Interviewer: How does a nanobody fit a site that mixes acidic and basic side chains, aromatic rings and exposed loop backbone? That is the problem posed by this bacterial purine nucleoside phosphorylase.

The target sequence is: MTSLIFPNWPQPTTVKTCSSTRLGGISLPPYDSLNLGKHVGDNPDVVDQNRQILAEVAELPQQPVWLEQVHGTRVVRLNGQPVENNKADAVYTNIPGQVCAVMTADCLPVLFCSSDGDEIAAAHAGWRGLCAGVLENTIRQFKAKPDQIQAWLGPAISAKEFEVGSEVMDAFVAQNSDLSKAFVHFGEKYLADIYLLAKLKLQSIGVKAIFGGTECTVNNKEKFFSYRRDGITGRMATLIWLI

The starting nanobody is: QVQLVESGGGLVQAGDSLRLSCAASGRTYSIATTAWFRQAPGKEREFVAAINRRGDITYYADSVRGRFTISKDNAKNTVNLRMNSLKSEDTAIYYCAAEGEDDEDGGFRPEFMAYWGQGTQVTVSS

Predicted starting complex, target first:
Amino acid sequence: MTSLIFPNWPQPTTVKTCSSTRLGGISLPPYDSLNLGKHVGDNPDVVDQNRQILAEVAELPQQPVWLEQVHGTRVVRLNGQPVENNKADAVYTNIPGQVCAVMTADCLPVLFCSSDGDEIAAAHAGWRGLCAGVLENTIRQFKAKPDQIQAWLGPAISAKEFEVGSEVMDAFVAQNSDLSKAFVHFGEKYLADIYLLAKLKLQSIGVKAIFGGTECTVNNKEKFFSYRRDGITGRMATLIWLI
Amino acid sequence: QVQLVESGGGLVQAGDSLRLSCAASGRTYSIATTAWFRQAPGKEREFVAAINRRGDITYYADSVRGRFTISKDNAKNTVNLRMNSLKSEDTAIYYCAAEGEDDEDGGFRPEFMAYWGQGTQVTVSS
Repeated sequence: MTSLIFPNWPQPTTVKTCSSTRLGGISLPPYDSLNLGKHVGDNPDVVDQNRQILAEVAELPQQPVWLEQVHGTRVVRLNGQPVENNKADAVYTNIPGQVCAVMTADCLPVLFCSSDGDEIAAAHAGWRGLCAGVLENTIRQFKAKPDQIQAWLGPAISAKEFEVGSEVMDAFVAQNSDLSKAFVHFGEKYLADIYLLAKLKLQSIGVKAIFGGTECTVNNKEKFFSYRRDGITGRMATLIWLI
Repeated sequence: QVQLVESGGGLVQAGDSLRLSCAASGRTYSIATTAWFRQAPGKEREFVAAINRRGDITYYADSVRGRFTISKDNAKNTVNLRMNSLKSEDTAIYYCAAEGEDDEDGGFRPEFMAYWGQGTQVTVSS
């Protein structure tokens, strides 16, 4: 019924993770069925029920602070107090029971944990936020050094489907010409490899342990919502918390 | 550099039909999901209807479902809103808006729209 993805990475025993699919909720088409996003036109009461289903199936200690993602680089730190401003694209905590979550339907969700298993984060990396430094800002929140942090790249649009204009390639190449290797000509456009872009940017700041990046949200309609494929669709979530 | 221009607004009586058109020009390949919003006097801008790039998926606000039909003519780069059984509460400025193709995360909120038209007035008299 509800189907969750569990990262295949060396996960500390204090860390819990999952990524949701479109399966096992109660939303109707075009949001069928486990839509977690309230900003996409679905019935908000249905989304609340889906969020409760997720919490039960994933055994969440509590609901996450759901972010208002704006394709920026701001990171919210969860310290156990109410969050005054949830307009952000990443979330960090070192407190057990606080759930870090990001929502996607093609954008890259990235989970981070320290090797000691005492610091965690989740980041939403669309190409704008990725280019502008959302992953770097998220790593900056850690006390652990980058070589003591591991990353898991969750389900996103793959290079086979991610058509972009030259302005996207130009933005990345202006920062580092080596990033051109993540782009392939495709007629008058390019195919962008957001997994490779994220890997290269994380490696450049010293994160060595990088896992995942094997799914395509566009190519697997039965499992994933995809904005590029459908335009009007739901959102999955990718979650991490400490116990 | 995408321009959206609405047309077809006007004054009609309750129960009448009206057809709005949204013509796109410029880099039209940059347009992904196209939506109609409306704003009545003293109210916030609200979602009305949306259609995806291919034209095969549509969505409607509850207040208009069954009365309004959104459609797309890709050859003419136009998106149309046929409004049937109009009511006085449908009186508003109607805006065409669109999300850009490069964005991976969208939604039916005004802040997610990359392009906006100037709006066209629809007035429904009782």

Designer: Every structure and outcome here is computed rather than measured, with each mutation judged by how its predicted interface scores. Each design builds on the best so far, the template. Numbering runs sequentially along each chain, without an antibody scheme.

Interviewer: What does F112L do in the binder's CDR3?

Designer: It scores level with the template, which stays. F112 only grazes target H39 and Q69, and leucine adds equally faint contact with V70 and H71.

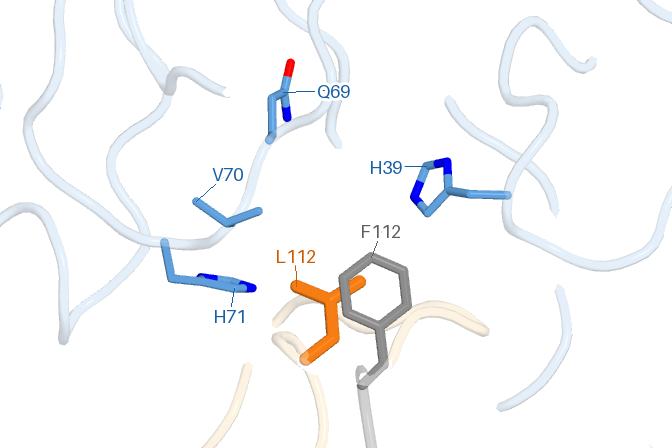
F112L near target H39, Q69, V70 and H71, with the old side chain gray, the new one orange and target residues blue. Dashes in these pictures mark polar contacts in a single prediction; a bond that most other predictions lack is treated as absent in the text.

Interviewer: And E104Y, in the same loop?

Designer: Predicted binding is about unchanged, so E104 stays. The glutamate lies against target D106, C107, G126 and F162 and hydrogen bonds to the W127 backbone. Tyrosine instead meets target H71, C107 and Y227, perhaps an even trade.

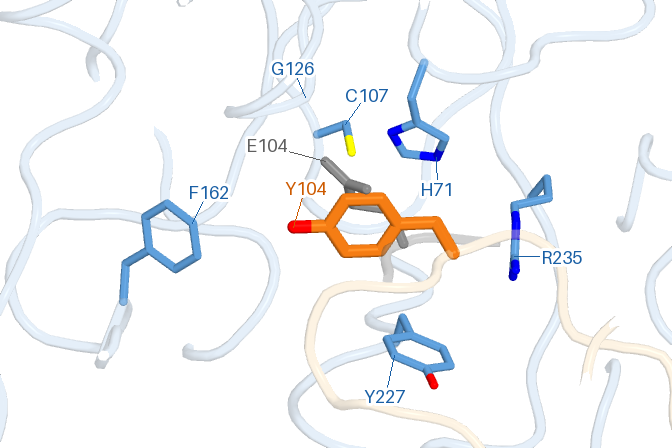
E104Y among target H71, C107, F162 and Y227, with the old binder laid onto the new pose.

Interviewer: What about Y59F in CDR2?

Designer: It makes no real difference to the score and is not kept. Removing the hydroxyl costs a hydrogen bond to the target's G41 backbone, and the ring leaves Y31 and I232 while still touching G41. That bond appears dispensable.

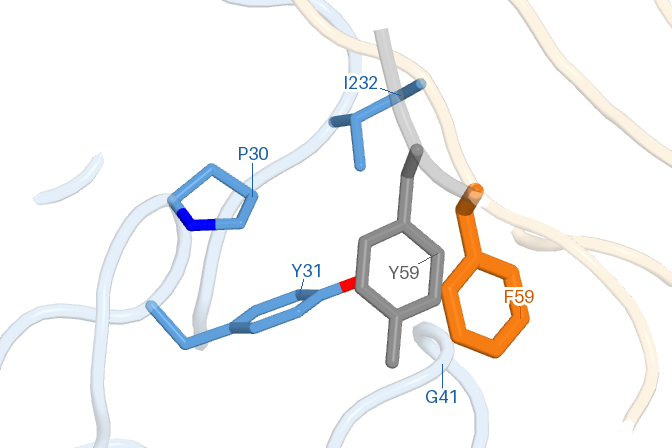
Y59F beside target P30, Y31, G41 and I232.

Interviewer: How does A32I in CDR1 fare?

Designer: It brings a large predicted gain and becomes the template. Alanine scarcely reaches target Y227, whereas isoleucine rests against it. The larger, branched side chain probably buries more of the aromatic ring, outweighing the contacts that binder E104 and G106 lose with target F162 and R235.

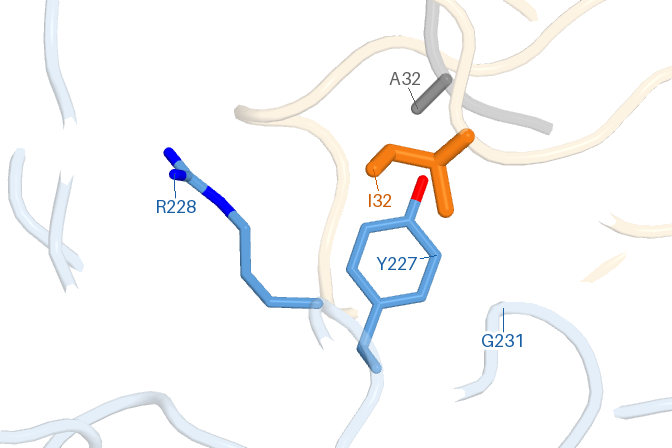
A32I beside target Y227, R228 and G231.

Interviewer: What happens with D105E+F108L in CDR3?

Designer: The pair is predicted to strengthen binding and is carried forward. Binder D105 forms a salt bridge with target R235. Glutamate, one carbon longer, instead hydrogen bonds to target H124 and the backbone of A105, D106 and C107, and backbone amides are good partners for a carboxylate. Binder L108 keeps the phenylalanine's contact with target V40, gives up G41 and I232, and makes a backbone hydrogen bond with H39. Neither mutation can be credited alone.

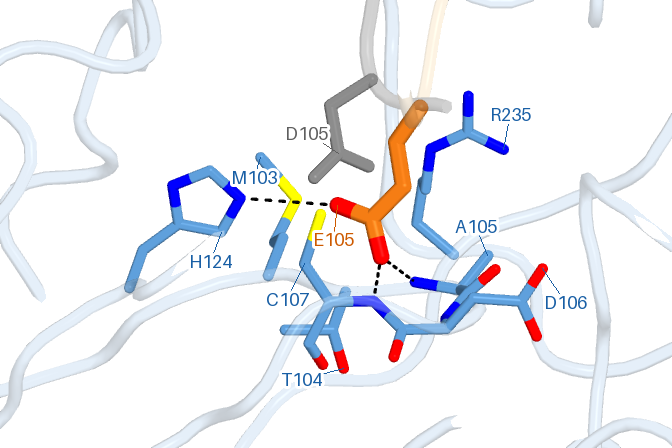
D105E among target A105, D106, C107, H124 and R235.

Interviewer: What does F112Y do?

Designer: It scores about the same, leaving the template as it is. Tyrosine settles against target H39, which phenylalanine only brushes, but binder R54 loses its bonds to target R229 and D230. The changes may cancel.

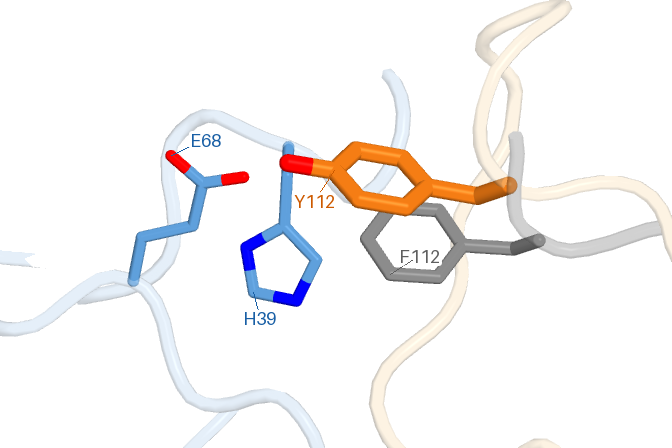
F112Y near target H39 and E68.

Interviewer: And G107Y in CDR3?

Designer: That is a predicted loss, so glycine stays. G107 skims target H39, V40 and R235. Tyrosine presses against V40, but binder E105 loses its hydrogen bond to target H124, and binder R109 its contact with H39. The loop may have to rearrange around the ring.

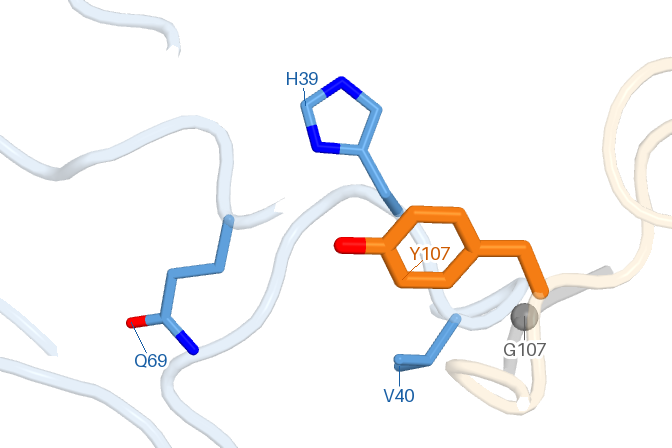
G107Y beside target H39, V40 and Q69.

Interviewer: How about E104M?

Designer: The prediction is neutral, and it is not adopted. Methionine gives up the glutamate's hydrogen bonds to the backbone of target W127 and R128, stays against C107, G126 and W127, and adds D106 and F162. As with tyrosine, nonpolar contact seems able to stand in for the acid.

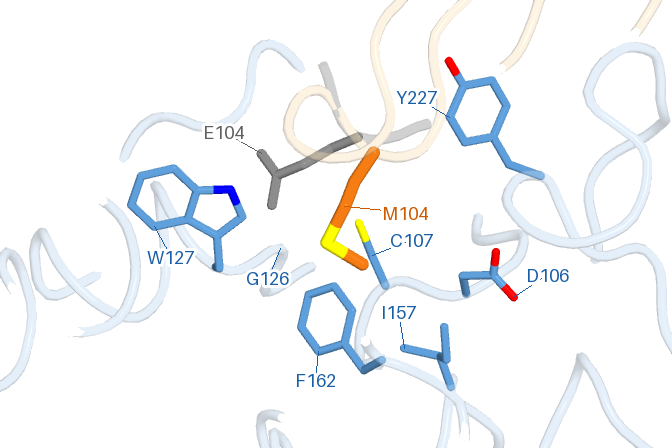
E104M among target D106, C107, G126, W127 and F162.

Interviewer: What comes of G106S in CDR3?

Designer: The score hardly moves, and the template stands. Glycine's backbone hydrogen bond to target R235 disappears, and serine only lightly touches H39, so that bond seems to contribute little.

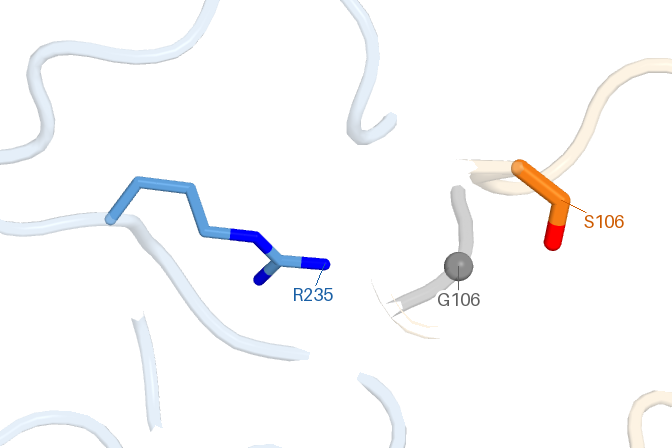
G106S near target R235.

Interviewer: And E101Y, earlier in that loop?

Designer: It is predicted to weaken binding and is dropped. E101 forms a salt bridge with target K189 and lies against R228, although it is also near the like-charged E163. Tyrosine keeps R228 and adds a backbone hydrogen bond to it, but loses the bridge. An acid may suit these two basic neighbours better than a bulky neutral ring.

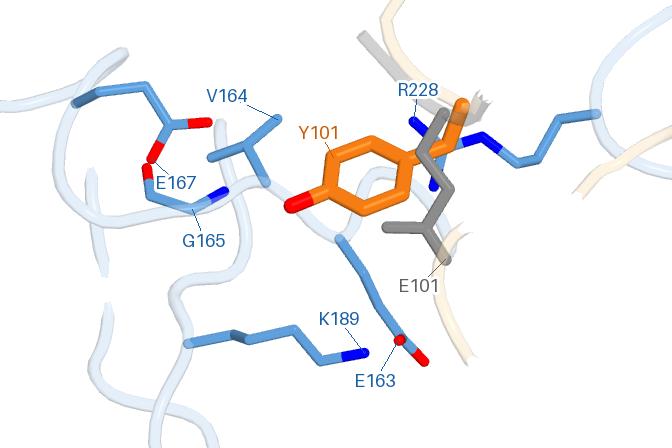
E101Y among target E163, E167, K189 and R228.

Interviewer: What does A50R+N52Y do in CDR2?

Designer: It scores far below the template and is discarded. Binder A50 sits against target I232, and N52 hydrogen bonds to the target's D230 backbone. The arginine and tyrosine find backbone partners at target G231, Y227 and R228, but the nanobody shifts. Binder I32 leaves target Y227, and binder R54 loses R229 and D230. Added bulk probably displaces the binder, though either mutation could be responsible.

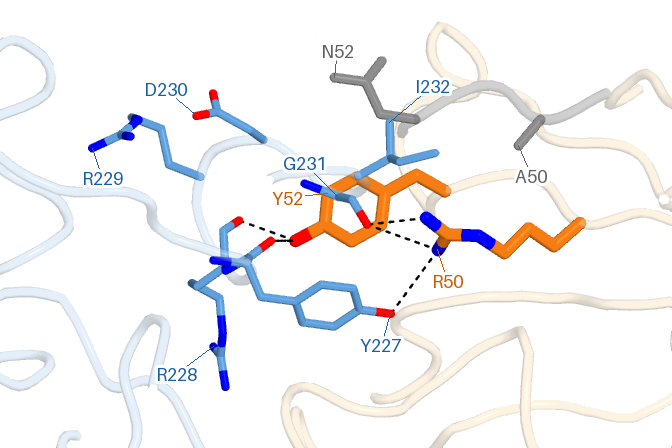
A50R+N52Y beside the target loop from Y227 to I232.

Interviewer: How does G107R fare?

Designer: It scores below the template, so it is not kept. Arginine goes beyond glycine's faint contacts, leaning on target H39 and hydrogen bonding to the Q69 backbone. These contacts do not explain the loss. Since tyrosine also scores lower, the loop may need glycine's small size or backbone freedom.

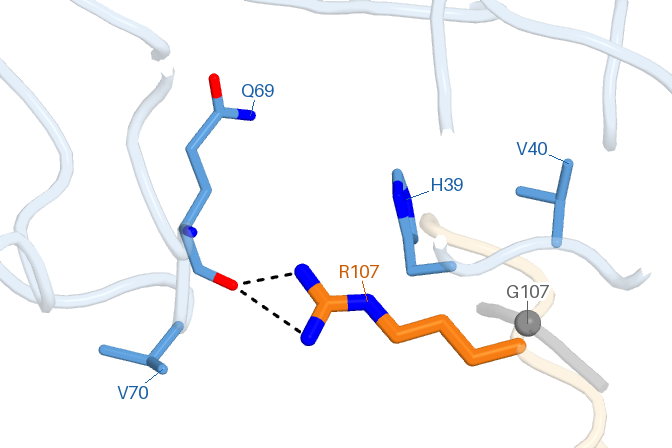
G107R beside target H39, V40, Q69 and V70.

Interviewer: What about Y29F in CDR1?

Designer: It ties with the template, which is retained. Either ring lies against target K189, suggesting that the hydroxyl matters little.

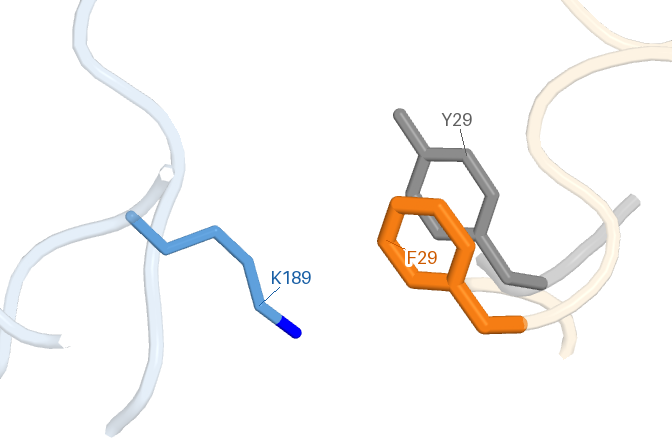
Y29F beside target K189.

Interviewer: And Y59M+L108Y?

Designer: Together they leave predicted binding much the same and are not carried forward. Methionine keeps target G41 and I232 but loses P30, Y31 and the G41 hydrogen bond. Binder Y108 trades target H39 and V40 for I232 and a hydrogen bond to the G231 backbone. One mutation could be masking the other.

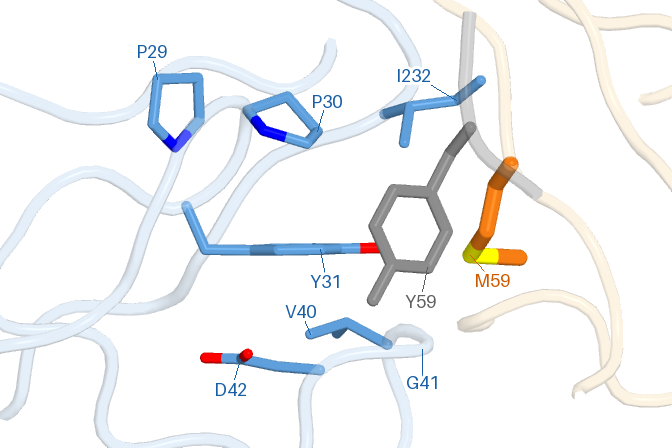
Y59M among target P30, Y31, G41 and I232.

Interviewer: What does E99N do in CDR3?

Designer: It gives a predicted gain and becomes the template. E99 touches and hydrogen bonds to target Y227, while the shorter asparagine hardly reaches it, so contacts do not account for the result. Possibly it helps to remove a partly buried charge from an already acidic loop.

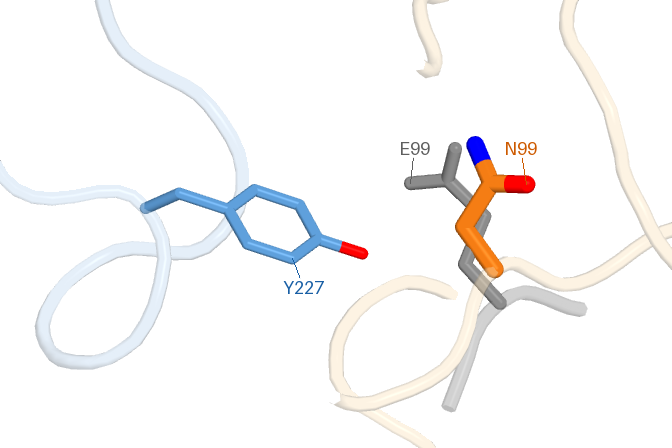
E99N beside target Y227.

Interviewer: How about R53F+E101D, across CDR2 and CDR3?

Designer: The design scores on a par with the template and does not replace it. Binder position 53 remains at the fringe of target R228. D101 keeps the contact and backbone hydrogen bond with R228 but loses the salt bridge to target K189. Set beside E101Y, this hints that charge or modest size matters more than the bridge itself, although R53F clouds the comparison.

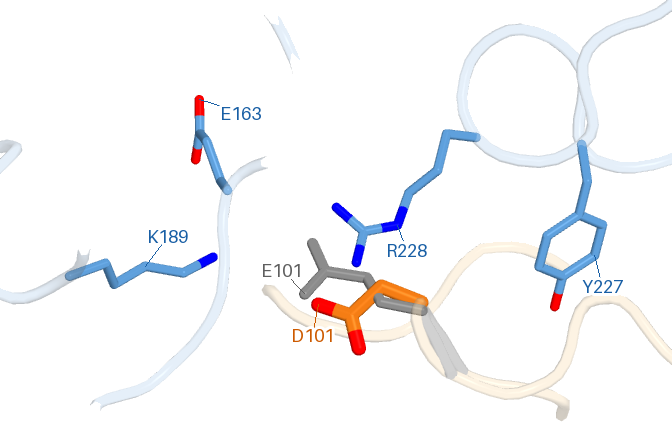
E101D among target E163, K189, Y227 and R228.

Interviewer: And A50S+T58Y in CDR2?

Designer: The pair is predicted to weaken binding and is set aside. Serine touches target I232 as alanine does, and binder position 58 stays only marginally in contact with it. The contacts offer no explanation, and neither mutation can be singled out.

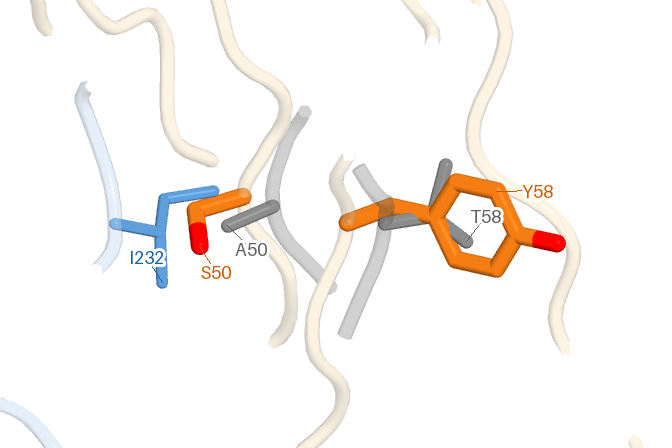
A50S+T58Y near target I232.

Interviewer: Which design comes out best overall?

Designer: The one carrying A32I+E99N+D105E+F108L, which scores far above the start and has a confidently predicted interface.

Its sequence is: QVQLVESGGGLVQAGDSLRLSCAASGRTYSIITTAWFRQAPGKEREFVAAINRRGDITYYADSVRGRFTISKDNAKNTVNLRMNSLKSEDTAIYYCAANGEDDEEGGLRPEFMAYWGQGTQVTVSS

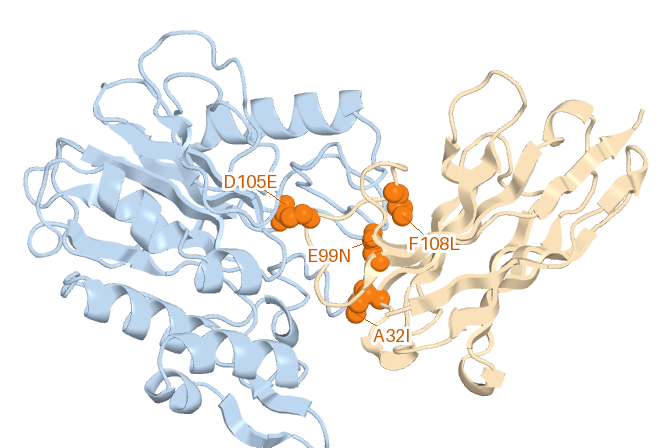
The whole final complex, with the target pale blue, the binder pale orange and side chains that differ from the start as orange spheres.

Interviewer: So what does this target want from a binder?

Designer: The predictions favor a branched hydrophobic residue at binder position 32, against target Y227, and neutral asparagine over glutamate at 99. Binder T33, N52 and R54 hydrogen bond to the backbone of that same target loop. Glutamate at 105 and leucine at 108 are favored as a pair, reaching target Q69, H71 and H124, and target H39 and V40, respectively, in the final model.

They also favor keeping glycine at binder 107 and an acid at 101, while 29, 59, 104, 106 and 112 tolerate the replacements tried. They argue against bulky side chains at 107, tyrosine at 101, enlarging 50 and 52 together, and combining serine at 50 with tyrosine at 58.